The starting design was a nanobody of 113 residues, modelled with its three CDR loops and part of its framework against a desulfoferrodoxin ferrous iron-binding domain-containing protein from Bacillota. All structures and binding effects here are computed estimates, which experiments would have to confirm.

Target sequence: MFKSKFLVCDDDKNIVEVLSNTGEEIKCGDKPMHELVANSTNAAQEKHVPQVSVEGNTVKVDVGSVAHPMEEAHSITWVHIVTNQGIQRKYLQSNTDPVVEFALCNDEKLQEVYAYCNLHGLWMSKA

Starting nanobody: QVQLQESGGGLVQAGGSLRLSCAASGNISISINMGWYRQAPGKEREFVAAILWDGRTSYADSVKGRFTISRDNAKNTVYLQMNSLKPEDTAVYYCASTLLGYWGQGTQVTVSS

Residues are numbered sequentially along each chain, without an antibody scheme. The nanobody covered a surface made mostly of loops. CDR1 and CDR3 met the target's acidic run of Asp10, Asp11 and Asp12, while CDR2 reached from Lys13 across to Glu71, Glu72 and Ala73. The binder's Phe47, Ala50 and Leu52 gathered around target Leu119, and framework Tyr37 hydrogen-bonded to target His120.

Trial 1 combined Leu52→Pro + Trp53→Tyr + Thr57→Ser + Leu100→Met. In CDR2, Leu52 had rested on the target's Ala73 and Leu119, Trp53 lay against Lys13, and Thr57 grazed Ala73; Leu100 in CDR3 touched Asp10. Predicted binding was weaker. The variant could not be placed reliably on the target. Proline may have distorted CDR2, but no swap can be singled out.

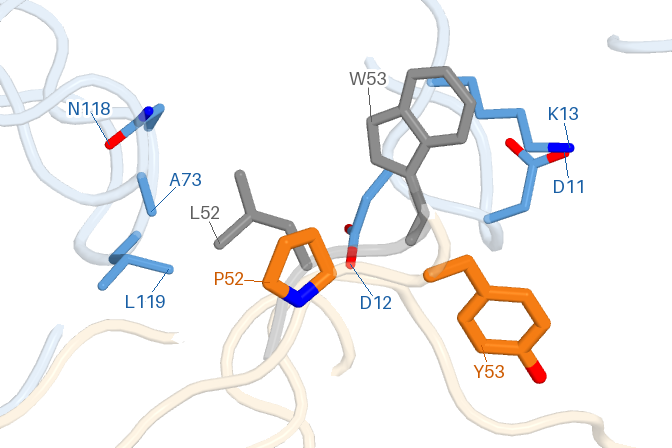
Trp53→Tyr and Leu52→Pro, laid onto the earlier pose near target Lys13, Ala73 and Leu119, with old side chains gray, new ones orange and target residues blue. Here and below, any dashes link polar atoms that lie close in one sampled model; only those that persist from model to model count as bonds in the text.

Trial 2 made the swap Ile32→Val in CDR1, where isoleucine leaned on target Asp11. Predicted binding was essentially unchanged. Valine kept that contact and also touched Asp12, suggesting that isoleucine's extra carbon contributed little. The starting design remained the current lead.

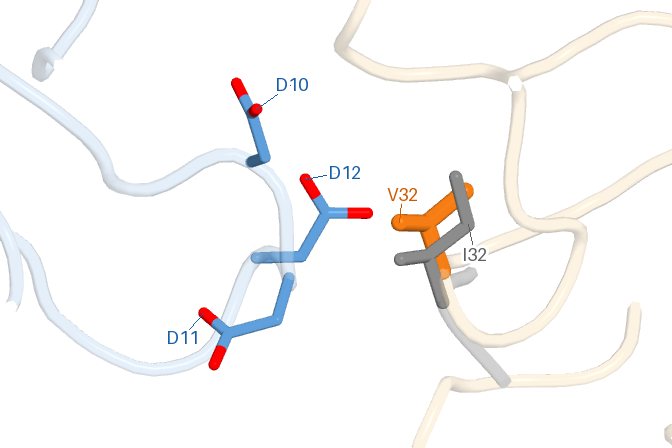
Ile32→Val beside target Asp10, Asp11 and Asp12.

Trial 3 tested Ser58→Met. This CDR2 serine had hydrogen-bonded to target Glu71 and sat against Ala73. The swap was expected to hurt, and no dependable pose emerged. Methionine is longer and has no hydroxyl to offer a carboxylate, so it probably gave up the bond while crowding the site.

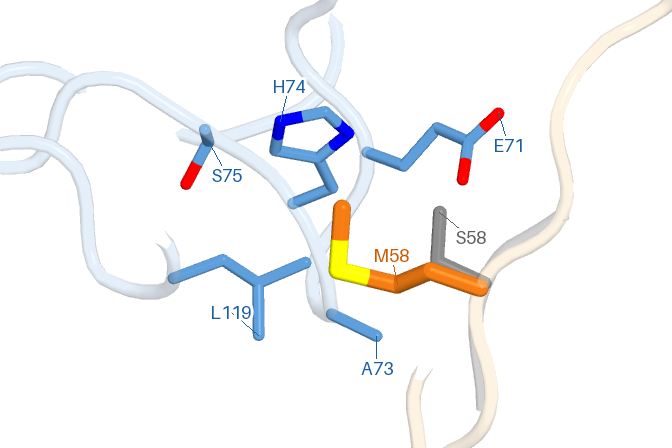
Ser58→Met laid onto the earlier pose, near target Glu71, Ala73 and His74.

In trial 4, Asn33→Pro replaced a CDR1 residue that lay against target Asp12, bonded to it through its own main chain, and also hydrogen-bonded to the backbone of Asn118. The result was a predicted loss, with the binding position left uncertain. Proline has neither a backbone NH nor a side-chain amide, and likely could not sustain this bridge between target loops.

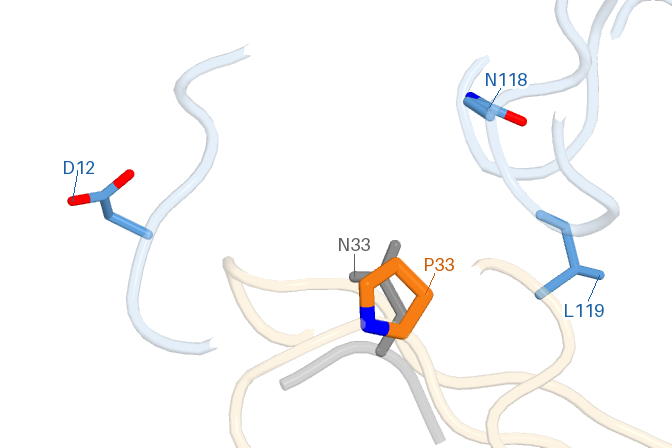
Asn33→Pro with target Asp12, Asn118 and Leu119.

Trial 5 brought together Arg56→His + Ser58→Asn + Ser97→Glu + Leu100→Ser. Arg56 had lain against target Glu72 and bonded to its backbone, Ser58 bonded to Glu71, Ser97 had no steady partner, and Leu100 touched Asp10. Binding was predicted to weaken, and the model found no convincing arrangement. Removing a positive charge and adding a negative one may have suited this acidic surface poorly, though the individual effects cannot be separated.

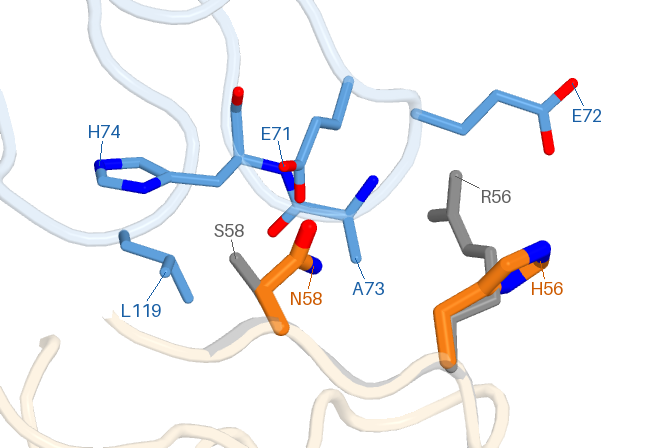
Ser58→Asn and Arg56→His laid onto the earlier pose, facing target Glu71, Glu72 and Ala73.

Trial 6 returned to the asparagine linking target Asp12 and Asn118, with Asn33→Tyr. This was a predicted loss, again without a trustworthy pose. Tyrosine retains a backbone NH, so taken with the proline result, it suggests that asparagine's compact, polar side chain itself mattered.

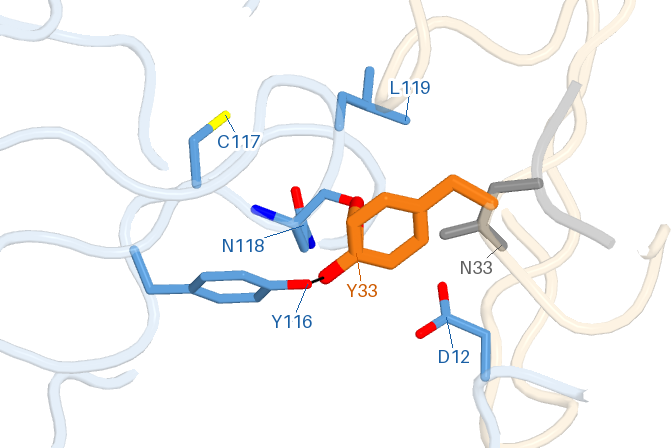
Asn33→Tyr among target Asp12, Tyr116, Asn118 and Leu119.

Trial 7 tried Ile32→Leu at the contact with target Asp11. Predicted binding was weaker, and the complex could not be modelled with confidence. Leucine branches farther from the backbone than isoleucine or valine, but the contacts do not explain why so modest a change mattered.

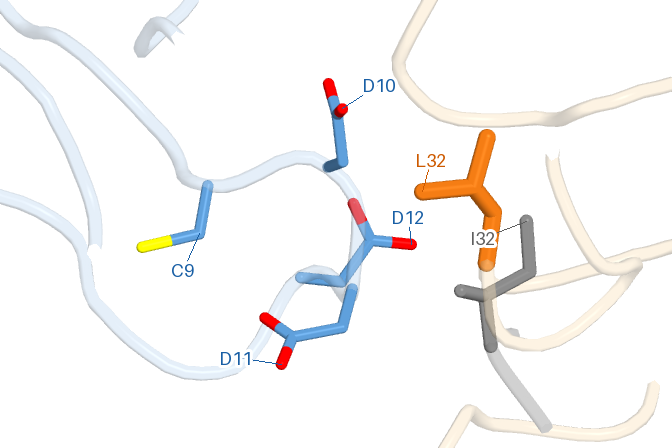
Ile32→Leu next to target Asp10, Asp11 and Asp12.

Trial 8 introduced Leu100→Lys in CDR3, where leucine had rested on target Asp10. The swap gave a predicted gain. Lysine preserved that contact, formed a salt bridge with Asp12 and hydrogen-bonded to the backbone of Cys9. Its flexible chain apparently did leucine's packing job while delivering a positive charge to the acidic loop. Elsewhere, the binder's Ile32 reached Asp12 and Leu99 reached His120, although its Asp61 came near the like-charged Glu71. This variant became the current lead.

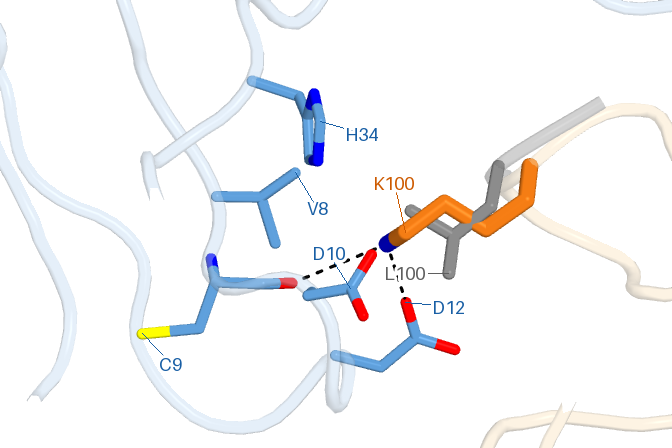
Leu100→Lys with target Cys9, Asp10, Asp12 and His34.

Trial 9 examined Thr98→Pro in CDR3. Threonine had touched target Leu119 and hydrogen-bonded to its backbone. Predicted binding stayed about level. Proline only brushed Thr41, Leu119 and His120, the binder's Ile32 left Asp12, and its Glu44 approached the target's Glu46. A stiffer loop may have offset the lost bond. The swap was not kept.

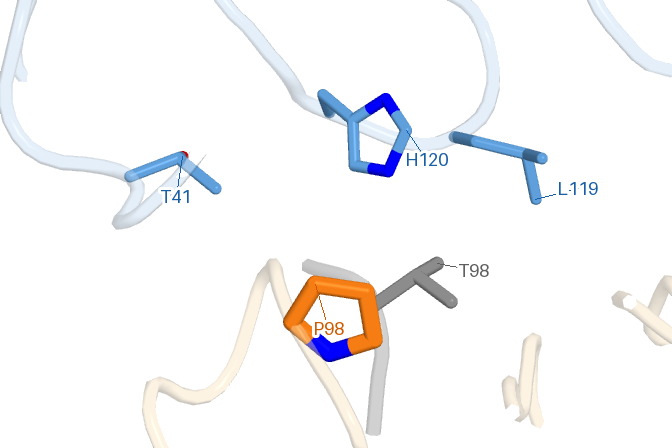
Thr98→Pro near target Thr41, Leu119 and His120.

Trial 10 moved one residue along with Leu99→Ile, altering a side chain that lay against target Asp12 and His120. It was expected to hurt. Isoleucine touched Leu119 and Gly121 instead, while the binder's Ile32 lost Asp12 and Leu52 lost Leu119. In this setting, the different branching seems to have shifted the packing unfavorably.

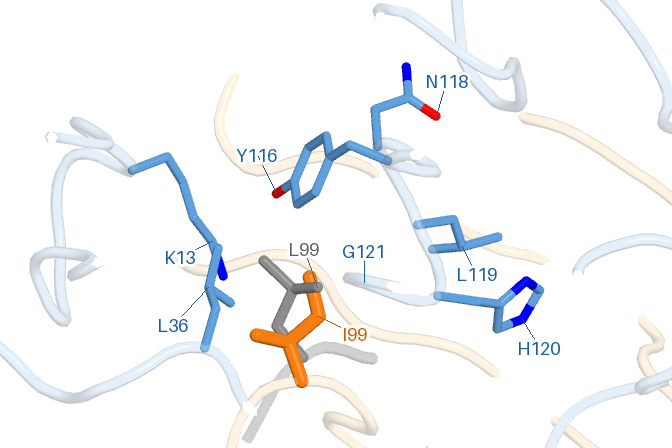
Leu99→Ile by target Leu119, His120 and Gly121.

Trial 11 replaced the same leucine, still against target Asp12 and His120 in the current lead, through Leu99→Phe. Predicted binding was again weaker. The ring kept those partners and spread onto Tyr116, Asn118, Leu119 and Gly121, yet the binder's Leu52 came away from Leu119. Broader contact need not mean a better fit, and the ring's bulk may have displaced its neighbors.

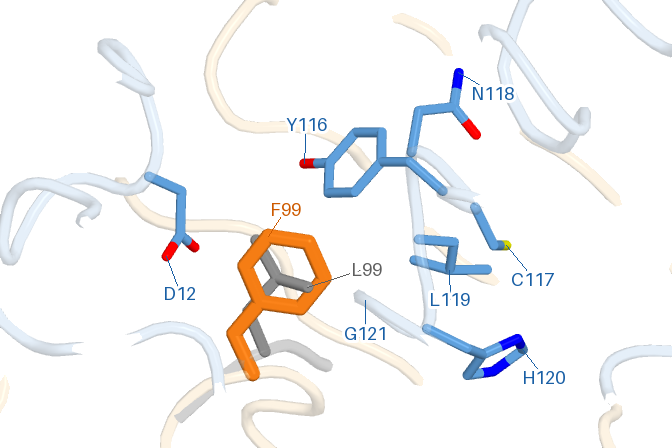
Leu99→Phe among target Asp12, Tyr116, Leu119 and His120.

Trial 12 made the swap Ile32→Arg, where isoleucine now touched target Asp11 and Asp12. Predicted binding was stronger. Arginine stayed against Asp11 and engaged Asp10 through a salt bridge and a hydrogen bond to its backbone, while the binder's Lys100 gained contact with His34. The acidic loop likely rewarded a charge that none of the aliphatic residues could supply. Arg32 joined Lys100 in the current lead.

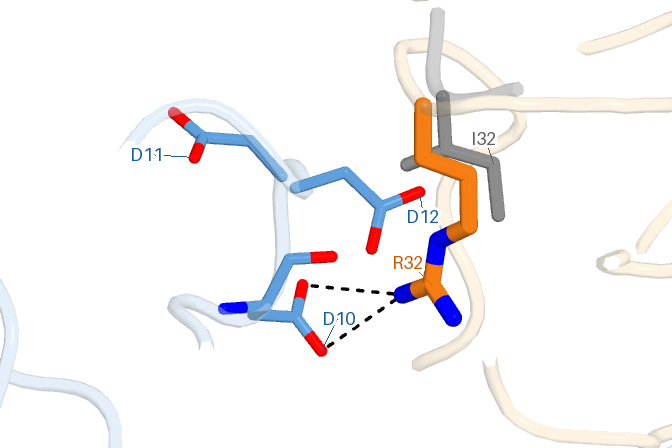
Ile32→Arg facing target Asp10, Asp11 and Asp12.

Trial 13 took Trp53→Tyr alone, at a CDR2 position by then resting on target Asp12 and Lys13. There was no appreciable predicted change. Tyrosine covered the same residues, so either aromatic ring seemed adequate, although the binder's Phe47 lost His74 and Leu99 lost Leu119. The current lead kept tryptophan.

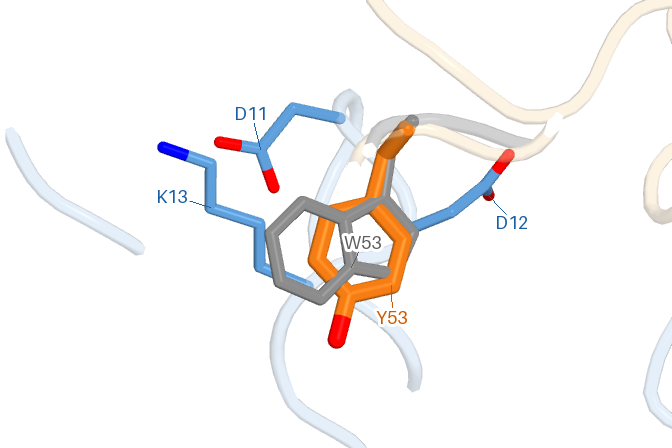
Trp53→Tyr against target Asp12 and Lys13.

Trial 14 repeated Thr98→Pro, now with Arg32 present, again removing the threonine that touched target Leu119 and bonded to its backbone. This time there was a predicted gain. Proline settled against Leu119, though the binder's Arg32 lost its bond to the Asp10 backbone and Leu52 slipped off Leu119. These contacts do not account for the gain; proline may have steadied a loop shape that was more useful alongside Arg32. Pro98 was carried forward.

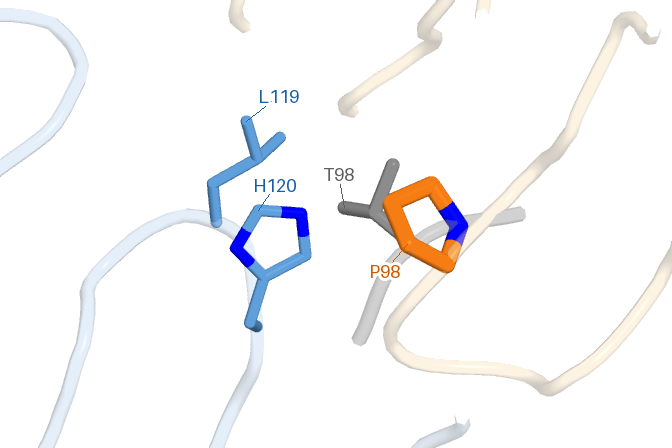
Thr98→Pro beside target Leu119 and His120.

Trial 15 combined Trp53→Tyr + Ser58→Thr + Leu99→Ile + Gly101→Asn. Trp53 had lain on target Asp12 and Lys13, Ser58 bonded to Glu71 and touched Ala73, Leu99 met Asp12 and Leu119, and Gly101 in CDR3 had no stable contact. Together the swaps were expected to help. Tyr53 kept the same partners, Thr58 preserved serine's contacts and added His74, and Ile99 added His120. Asn101 hydrogen-bonded to the backbone of Ser40 and Asn42.

Nearby, the binder's Pro98 touched His120 and bonded through its backbone to Thr41. Arg32 traded packing on Asp10 for a renewed bond to its backbone, and Phe47 lost His74. The new hold on the target's Ser40 to Asn42 loop is a plausible reason for the gain, but no swap was isolated here, and Ile99 had been a predicted loss in an earlier setting. All four entered the current lead.

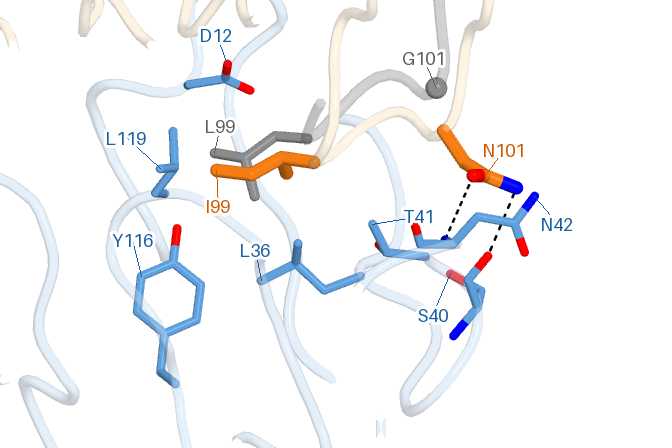
Leu99→Ile and Gly101→Asn with target Asp12, Ser40, Thr41, Asn42 and Leu119.

Trial 16 applied Ser29→Asn + Arg32→Gln + Arg56→Tyr + Pro98→Leu. Ser29 in CDR1 had skimmed target Asp10, Arg32 formed a salt bridge with it, Arg56 bonded to the Glu72 backbone, and Pro98 held Thr41, Leu119 and His120. The predicted loss was large, and no reliable pose remained. Losing both arginines probably reduced attraction to the acidic surface, and losing proline may have loosened CDR3, but their shares are unknown.

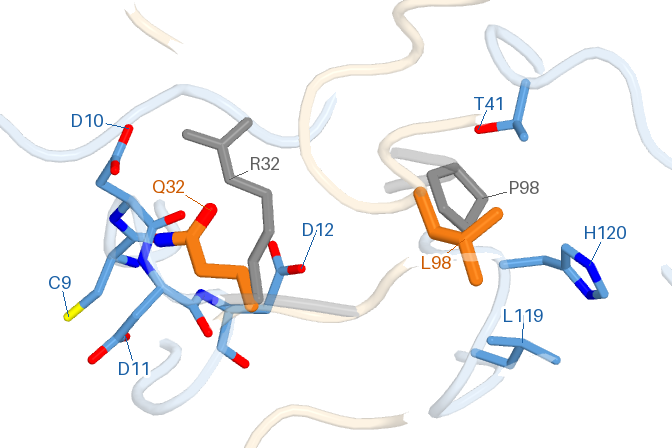
Pro98→Leu and Arg32→Gln laid onto the earlier pose, near target Asp10, Asp11, Thr41 and Leu119.

The best design overall came from trial 15, carrying Ile32→Arg + Trp53→Tyr + Ser58→Thr + Thr98→Pro + Leu99→Ile + Leu100→Lys + Gly101→Asn. Its predicted binding was much stronger than that of the start, with moderate confidence in the modelled interface.

Final nanobody: QVQLQESGGGLVQAGGSLRLSCAASGNISISRNMGWYRQAPGKEREFVAAILYDGRTTYADSVKGRFTISRDNAKNTVYLQMNSLKPEDTAVYYCASPIKNYWGQGTQVTVSS

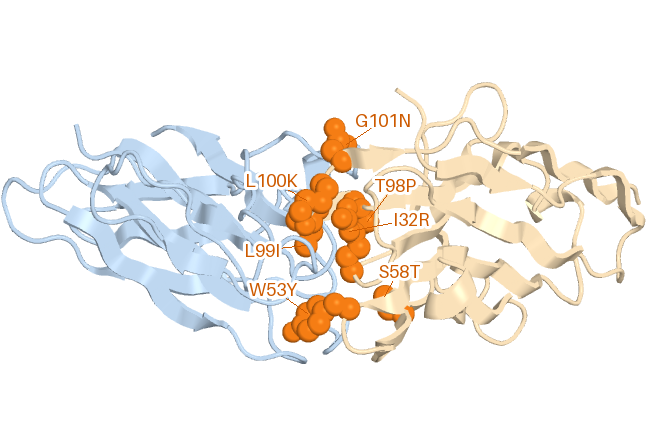
The whole final complex, with the target pale blue, the binder pale orange and side chains that differ from the start as orange spheres.

For this target, the predictions favored long, positive side chains at binder positions 32 and 100, facing Asp10 and Asp12. They favored keeping Asn33 between Asp12 and Asn118, and a small hydroxyl residue at 58 for Glu71. Target Leu119 and His120 suited a largely nonpolar cover from the binder's Tyr37, Phe47, Ala50, proline at 98 and an aliphatic residue at 99, with the choices at 98 and 99 depending on the surrounding sequence. Either tryptophan or tyrosine served at 53, while Asn101 and Arg56 supplied bonds to the target's backbone, though neither was tested alone. The predictions argued against proline or tyrosine at 33, leucine at 32, methionine at 58, phenylalanine at 99, and combinations that stripped positive charge from the face meeting the acidic loops.